Interviewer: The target is a DUF1844 domain-containing protein from Desulfovibrionales: MSEDGQDDLKCVCSDLPQLDFGTFVLSMSSSALVHLGDVPEPESGRIVKNIPAAKQTIDILCMLESKTRGNLTDQESRLLRDMLFELRMKYVQHTD

The starting minibinder is: GLSELKFRVAADLIRAALAFAEQGNEGSARVILIFLSYYLDPDELKEIIEYLRDDYSDEAIEKLEEYIDELKGMSDDEREEIARELIKAEQ

In silico complex, binder last:
Amino acid sequence: MSEDGQDDLKCVCSDLPQLDFGTFVLSMSSSALVHLGDVPEPESGRIVKNIPAAKQTIDILCMLESKTRGNLTDQESRLLRDMLFELRMKYVQHTD
Amino acid sequence: GLSELKFRVAADLIRAALAFAEQGNEGSARVILIFLSYYLDPDELKEIIEYLRDDYSDEAIEKLEEYIDELKGMSDDEREEIARELIKAEQ
């Protein structure tokens, strides 16, 4: 149901395939690992570091963790929290 | 069954785990598998590994299968504790 202001931040519930939050977190995390240079790009098979892009991806996940606090299932919260801990530690390794 | 999108995303992370295993980075490979295990059961993880088998060494494949077997019977709390210890040890 539309609210006054006509822009609702809620996603559209429809017959379209539904992206779940856990899968989104997994996808973003995979991208961060590629950007850190820890794993090869799927397309090329090469290691191509892009540390600014890795930081941007990690910052997005950090912002989401803050914005979703108290509104995630235990499974979603655990995944996001744990993945962020891993990605932050790997990011520090690449900035030292 | 896994949706096509979920399968493809999980496969990307299993590729990462296999790459870490081939590099000798057991800790990072195990951490990725633990995180995936919050969402996928062991049979689903092994199904994805089988899909990827031809692109990786037999040693890396066998290591990941061993790591998955080690997770059987653990609660998510136990798996998370192991993952956090592994992450800290990498520093």

Designer: All structures and binding changes here are computed predictions, not observations.

Interviewer: The first round is A19L, in the binder's first helix, where alanine grazes the target's V39 and P40. Is the variant predicted to be a poorer binder than the starting design?

Designer: Yes, far poorer, so the start remains the parent. No reliable bound arrangement emerges. Leucine's branched shape may fit badly against this target loop.

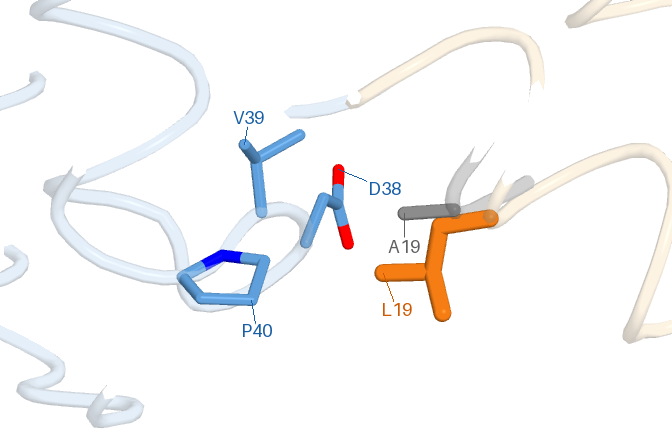
A19L near target D38, V39 and P40, with the old side chain gray, the new one orange and target residues blue. Dashes in these pictures mark polar contacts in a single prediction; the text counts only contacts that most of the models share.

Interviewer: A19H replaces the same lightly touching alanine. Is the predicted effect on affinity positive, negative or null?

Designer: Positive, and this becomes the parent. Histidine rests against the target's V39 and P40. Size alone cannot explain leucine's result, then; a flat, polar ring probably suits this loop better.

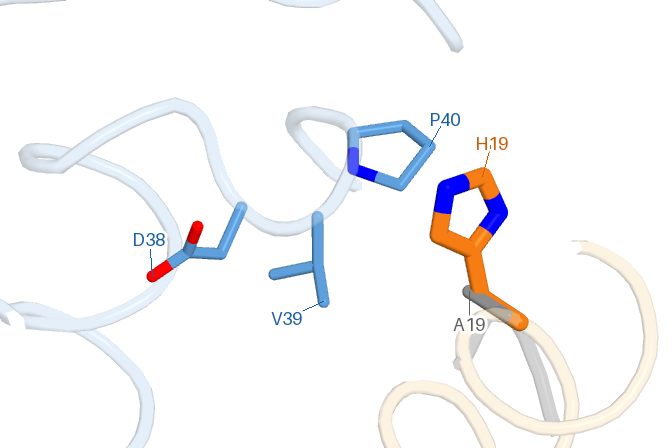
A19H near target D38, V39 and P40.

Interviewer: D77W, in the binder's fifth helix, replaces an aspartate that forms a salt bridge with target R78. Does it retain less predicted affinity than the parent?

Designer: Yes, less, so it is dropped. Tryptophan finds no lasting partner, and the binder's Y38 and D76 also lose their packing against R78. Acidic neighbours seem to help hold that arginine in place.

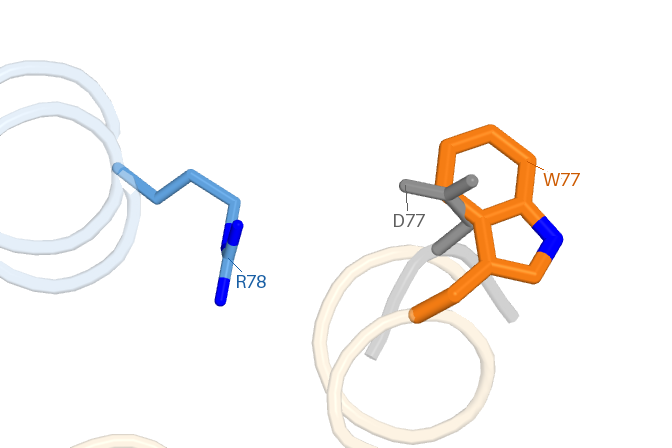
D77W near target R78.

Interviewer: E90D shortens a fifth-helix glutamate that pairs with target K90, sits near the like-charged E86 and hydrogen-bonds to Q93 through the backbone. Is it a poorer binder in the model?

Designer: No, about equivalent, and the parent stays. Aspartate only brushes target Q93. Losing an attraction and a repulsion together may roughly cancel.

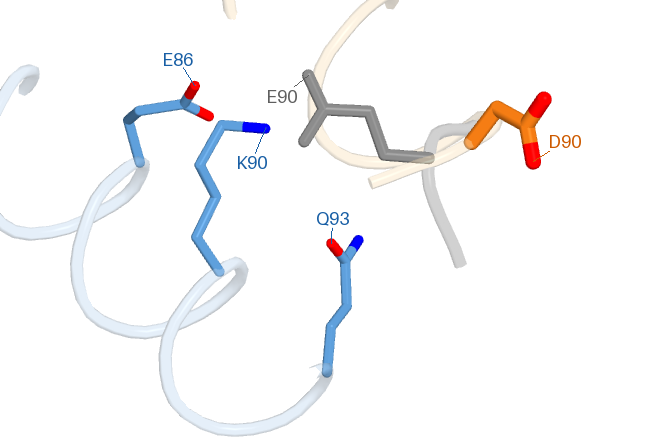
E90D near target E86, K90 and Q93.

Interviewer: S3N changes a loop serine near the binder's beginning, with no consistent target contact. What is the expected effect on affinity?

Designer: Essentially null, so it is not kept. Asparagine just reaches target Q18, probably too lightly to matter.

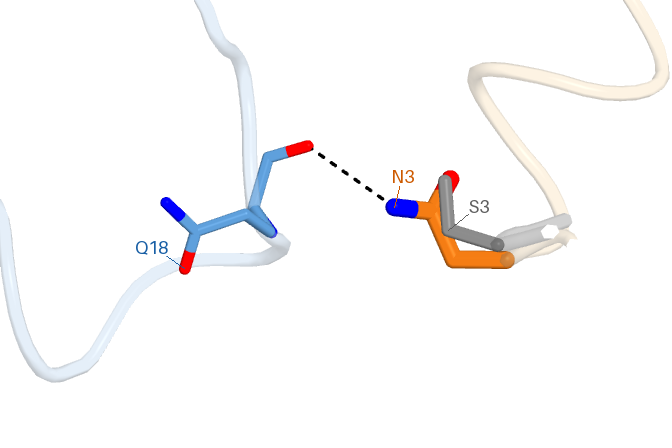
S3N near target Q18.

Interviewer: A16K replaces a first-helix alanine that lies against target V39. Does less predicted affinity remain?

Designer: Far less, and the mutation is discarded. The model cannot place the binder with confidence. A long, charged side chain likely has no room where a methyl group met valine.

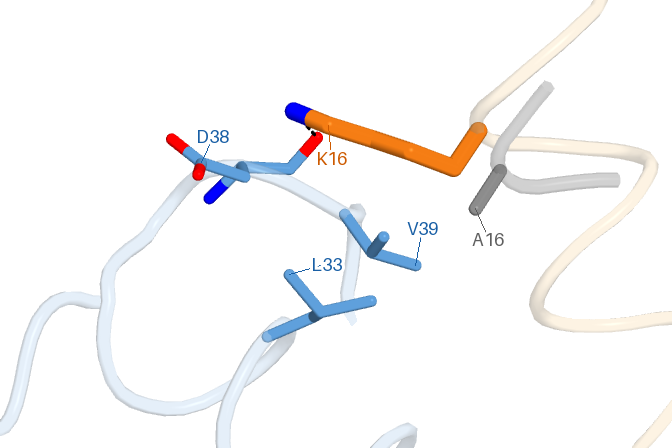
A16K near target L33, D38 and V39.

Interviewer: K6G removes a first-helix lysine side chain that skims target T23. Is this predicted to be a poorer binder?

Designer: Yes, poorer, so the parent stands. Glycine still skims T23, so the contacts don't explain it. Its flexibility may destabilize the helix.

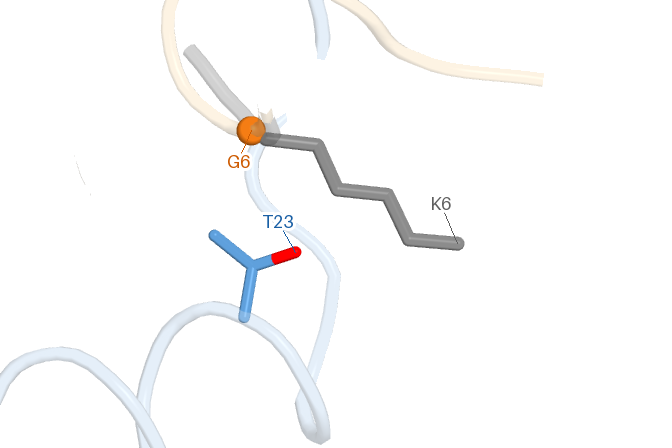
K6G near target T23.

Interviewer: Q91L changes the binder's terminal glutamine, which leans on target M89. Is the computed effect on affinity positive, negative or null?

Designer: About null, and glutamine stays. Leucine leans on the same methionine. Extra hydrophobicity may count for little at a loose chain end.

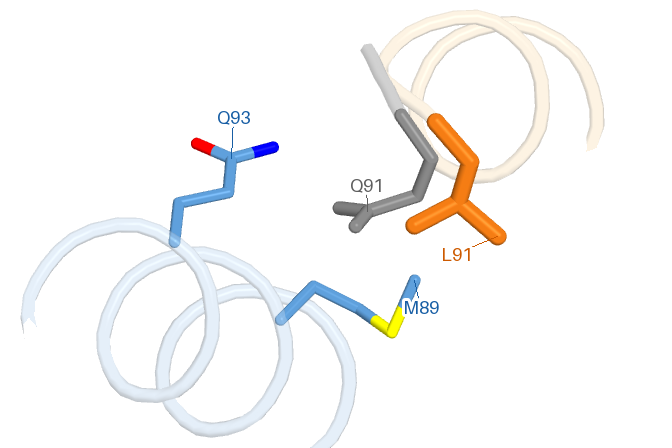
Q91L near target M89 and Q93.

Interviewer: A16R returns to the alanine against target V39. Is the variant expected to retain less affinity?

Designer: Yes, far less, and alanine stays. As with lysine, no dependable complex is predicted. Both are long and positive, so bulk and charge cannot be separated, but crowding is a plausible cause.

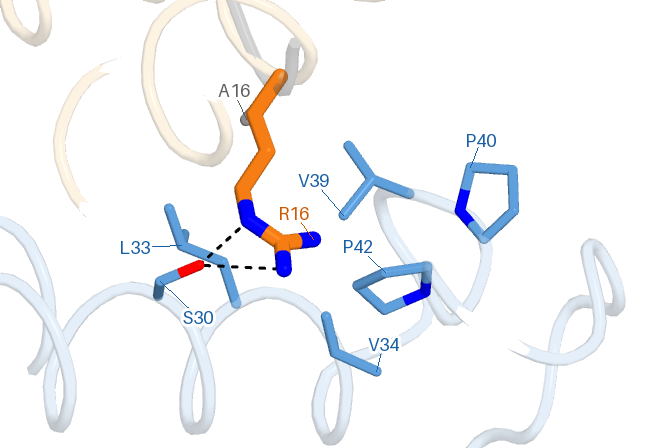
A16R near target S30, L33, V34, V39, P40 and P42.

Interviewer: F35I is in the binder's second helix, where phenylalanine contacts the target's L79, D82, M83 and E86. Does the model make it a poorer binder?

Designer: No, a far better one, and it becomes the parent, carrying A19H along. Isoleucine keeps L79, D82 and M83 but leaves E86. Binder Y39 gains a hydrogen bond to the backbone of target G22, while binder E90 loses its salt bridge to target K90. The smaller hydrophobic side chain may let the helix settle more snugly.

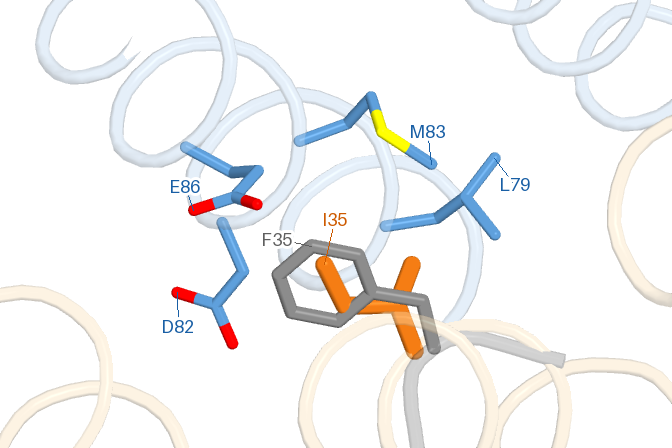
F35I near target L79, D82, M83 and E86.

Interviewer: V31R replaces a second-helix valine that touches target E86. What is the predicted effect on affinity?

Designer: Negative, so valine stays. Arginine forms a salt bridge with E86 but approaches the target's positive K90. The binder's I35 and Y38 both lose target L79, and binder Y39 shifts from target G22 toward T23 and L26. Repulsion and disturbed packing probably outweigh the new pairing.

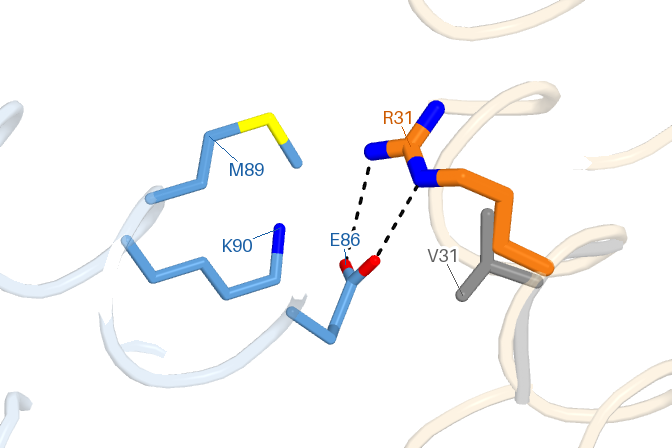
V31R near target E86, M89 and K90.

Interviewer: A83F changes a fifth-helix alanine that has no regular contact with the target. Does it retain less affinity in the prediction?

Designer: Yes, less, and it is set aside. The ring reaches target D82 and F85, but binder Y38 loses target L79, binder E80 stops packing on target R78, and binder Y39 trades its backbone bond with target G22 for bonds to T23. The added bulk may wedge the surfaces out of alignment.

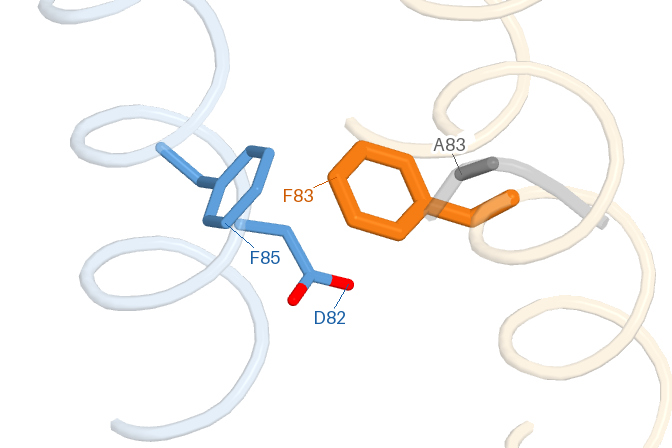
A83F near target D82 and F85.

Interviewer: Y39K replaces a second-helix tyrosine that lies against the target's D20, G22, Q75 and L79, hydrogen-bonding to D20 and the G22 backbone. Is it predicted to bind more poorly?

Designer: No, about equally, and the parent is unchanged. Lysine forms a salt bridge with target D20 and lies along G22, T23 and L79, though binder I35 loses L79. Its charged tip and hydrocarbon stem may stand in for tyrosine's hydroxyl and ring.

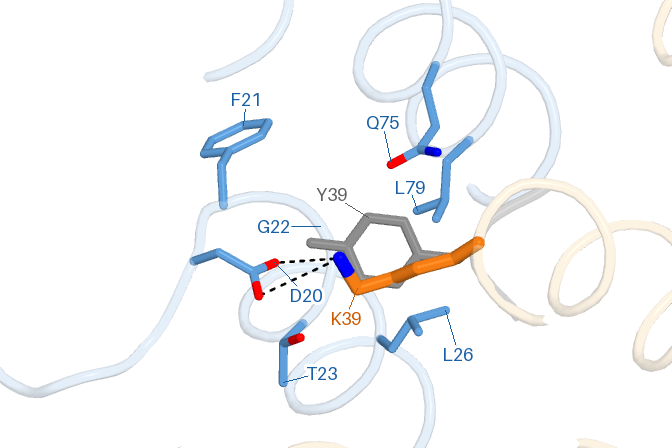
Y39K near target D20, G22, T23, Q75 and L79.

Interviewer: K6E reverses the charge of the lysine skimming target T23. Is the modelled effect on affinity positive, negative or null?

Designer: Roughly null, so lysine stays. Glutamate skims T23 too, and binder Y39 loses its bond to the target's G22 backbone. Taken with the glycine result, this suggests that supporting the helix matters more here than charge.

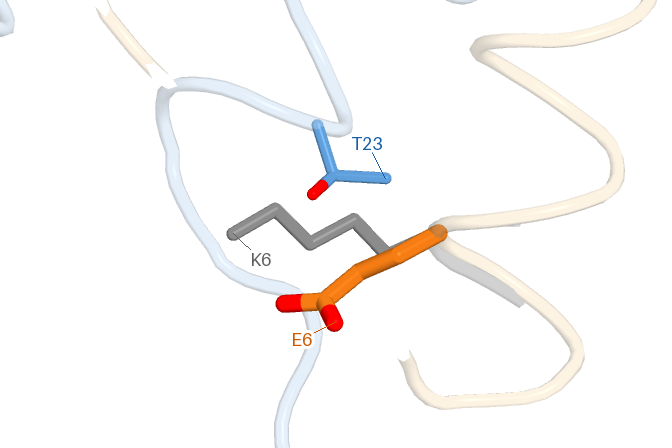
K6E near target T23.

Interviewer: K88E swaps a fifth-helix lysine that rests on target F85. Is less affinity expected to remain?

Designer: No, about the same, and it is not adopted. Glutamate also rests on F85. The contact probably uses the side chain's carbon stem, which both residues offer.

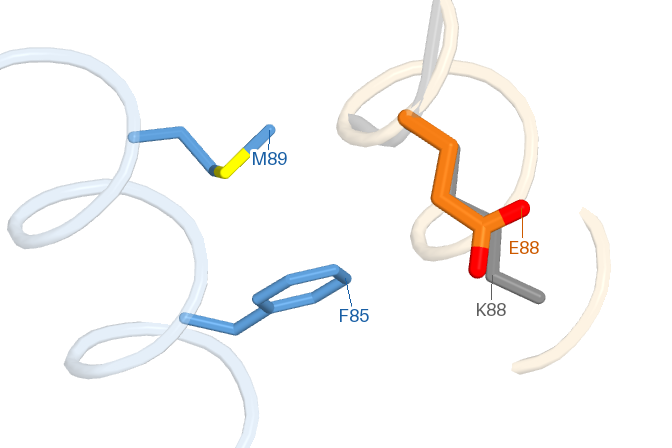
K88E near target F85 and M89.

Interviewer: D76E lengthens a fifth-helix aspartate that touches target R78. Is that a poorer binder by prediction?

Designer: No, a comparable one, so the parent holds. Glutamate gains a salt bridge to R78 as binder D77 loses its own, which looks like a simple exchange of partners. Binder I35 also loses target L79, and binder Y39 moves from target G22 toward T23 and L26.

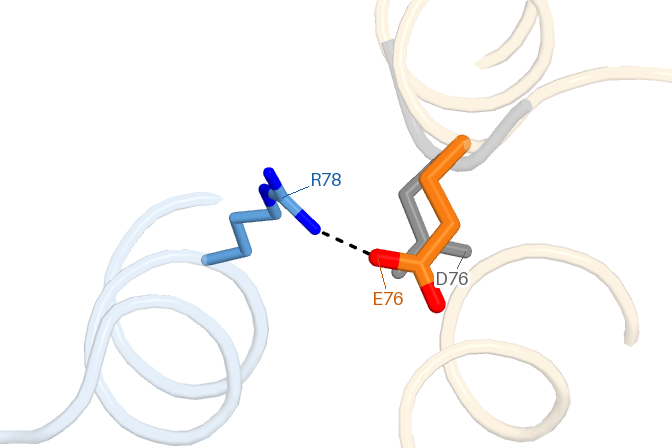
D76E near target R78.

Interviewer: R84E replaces a fifth-helix arginine that pairs with target D82, touches F85 and sits near the positive R81. What is the computed effect on affinity?

Designer: Close to null, and arginine stays. Glutamate keeps F85 but now faces a like charge in D82. Binder E90 regains its salt bridge with target K90, while binder E80 loses packing against target R78 and D82. With both charges nearby on the target, either choice probably meets some repulsion.

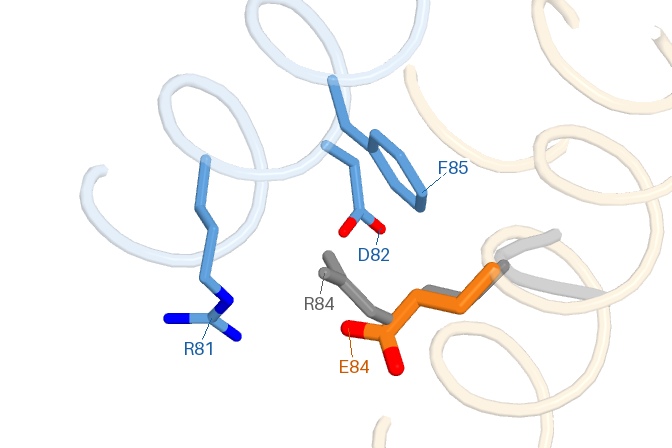
R84E near target R81, D82 and F85.

Interviewer: Which design comes out best overall?

Designer: The one carrying A19H and F35I, predicted to bind far better than the start, with a confidently modelled interface: GLSELKFRVAADLIRAALHFAEQGNEGSARVILIILSYYLDPDELKEIIEYLRDDYSDEAIEKLEEYIDELKGMSDDEREEIARELIKAEQ

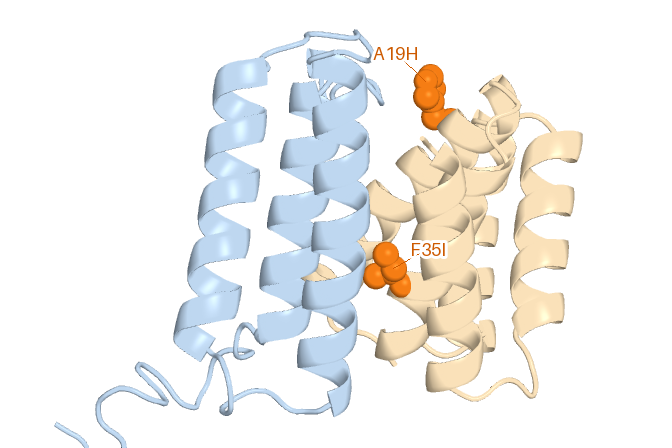
The final complex, with the target pale blue, the binder pale orange and the side chains changed by A19H and F35I as orange spheres.

Interviewer: What does this target want from a binder?

Designer: The predictions favor closely fitted packing with charged partners alongside. On the binder's first helix, V9 and L13 cover the target around L26, although neither was varied. The target's loop around V39 and P40 is best met by a small alanine at binder position 16 and histidine at 19, with the untested F20 beside them.

On the second helix, the predictions prefer isoleucine to phenylalanine at 35, against target L79 and M83, and valine to arginine at 31. Binder Y38 packs on target L79 and hydrogen-bonds to D82, while position 39 accepts tyrosine or lysine, both able to engage target D20. The fifth helix supplies acidic D76, D77 and E80 around target R78, and I87 against target F85 and M89. Binder positions 84, 88, 90 and 91 tolerate the changes tried.

The predictions argue against long positive residues at binder positions 16 and 31, leucine at 19, glycine at 6, tryptophan at 77 and phenylalanine at 83. A new contact appears to be of little use when it unsettles the packing around it.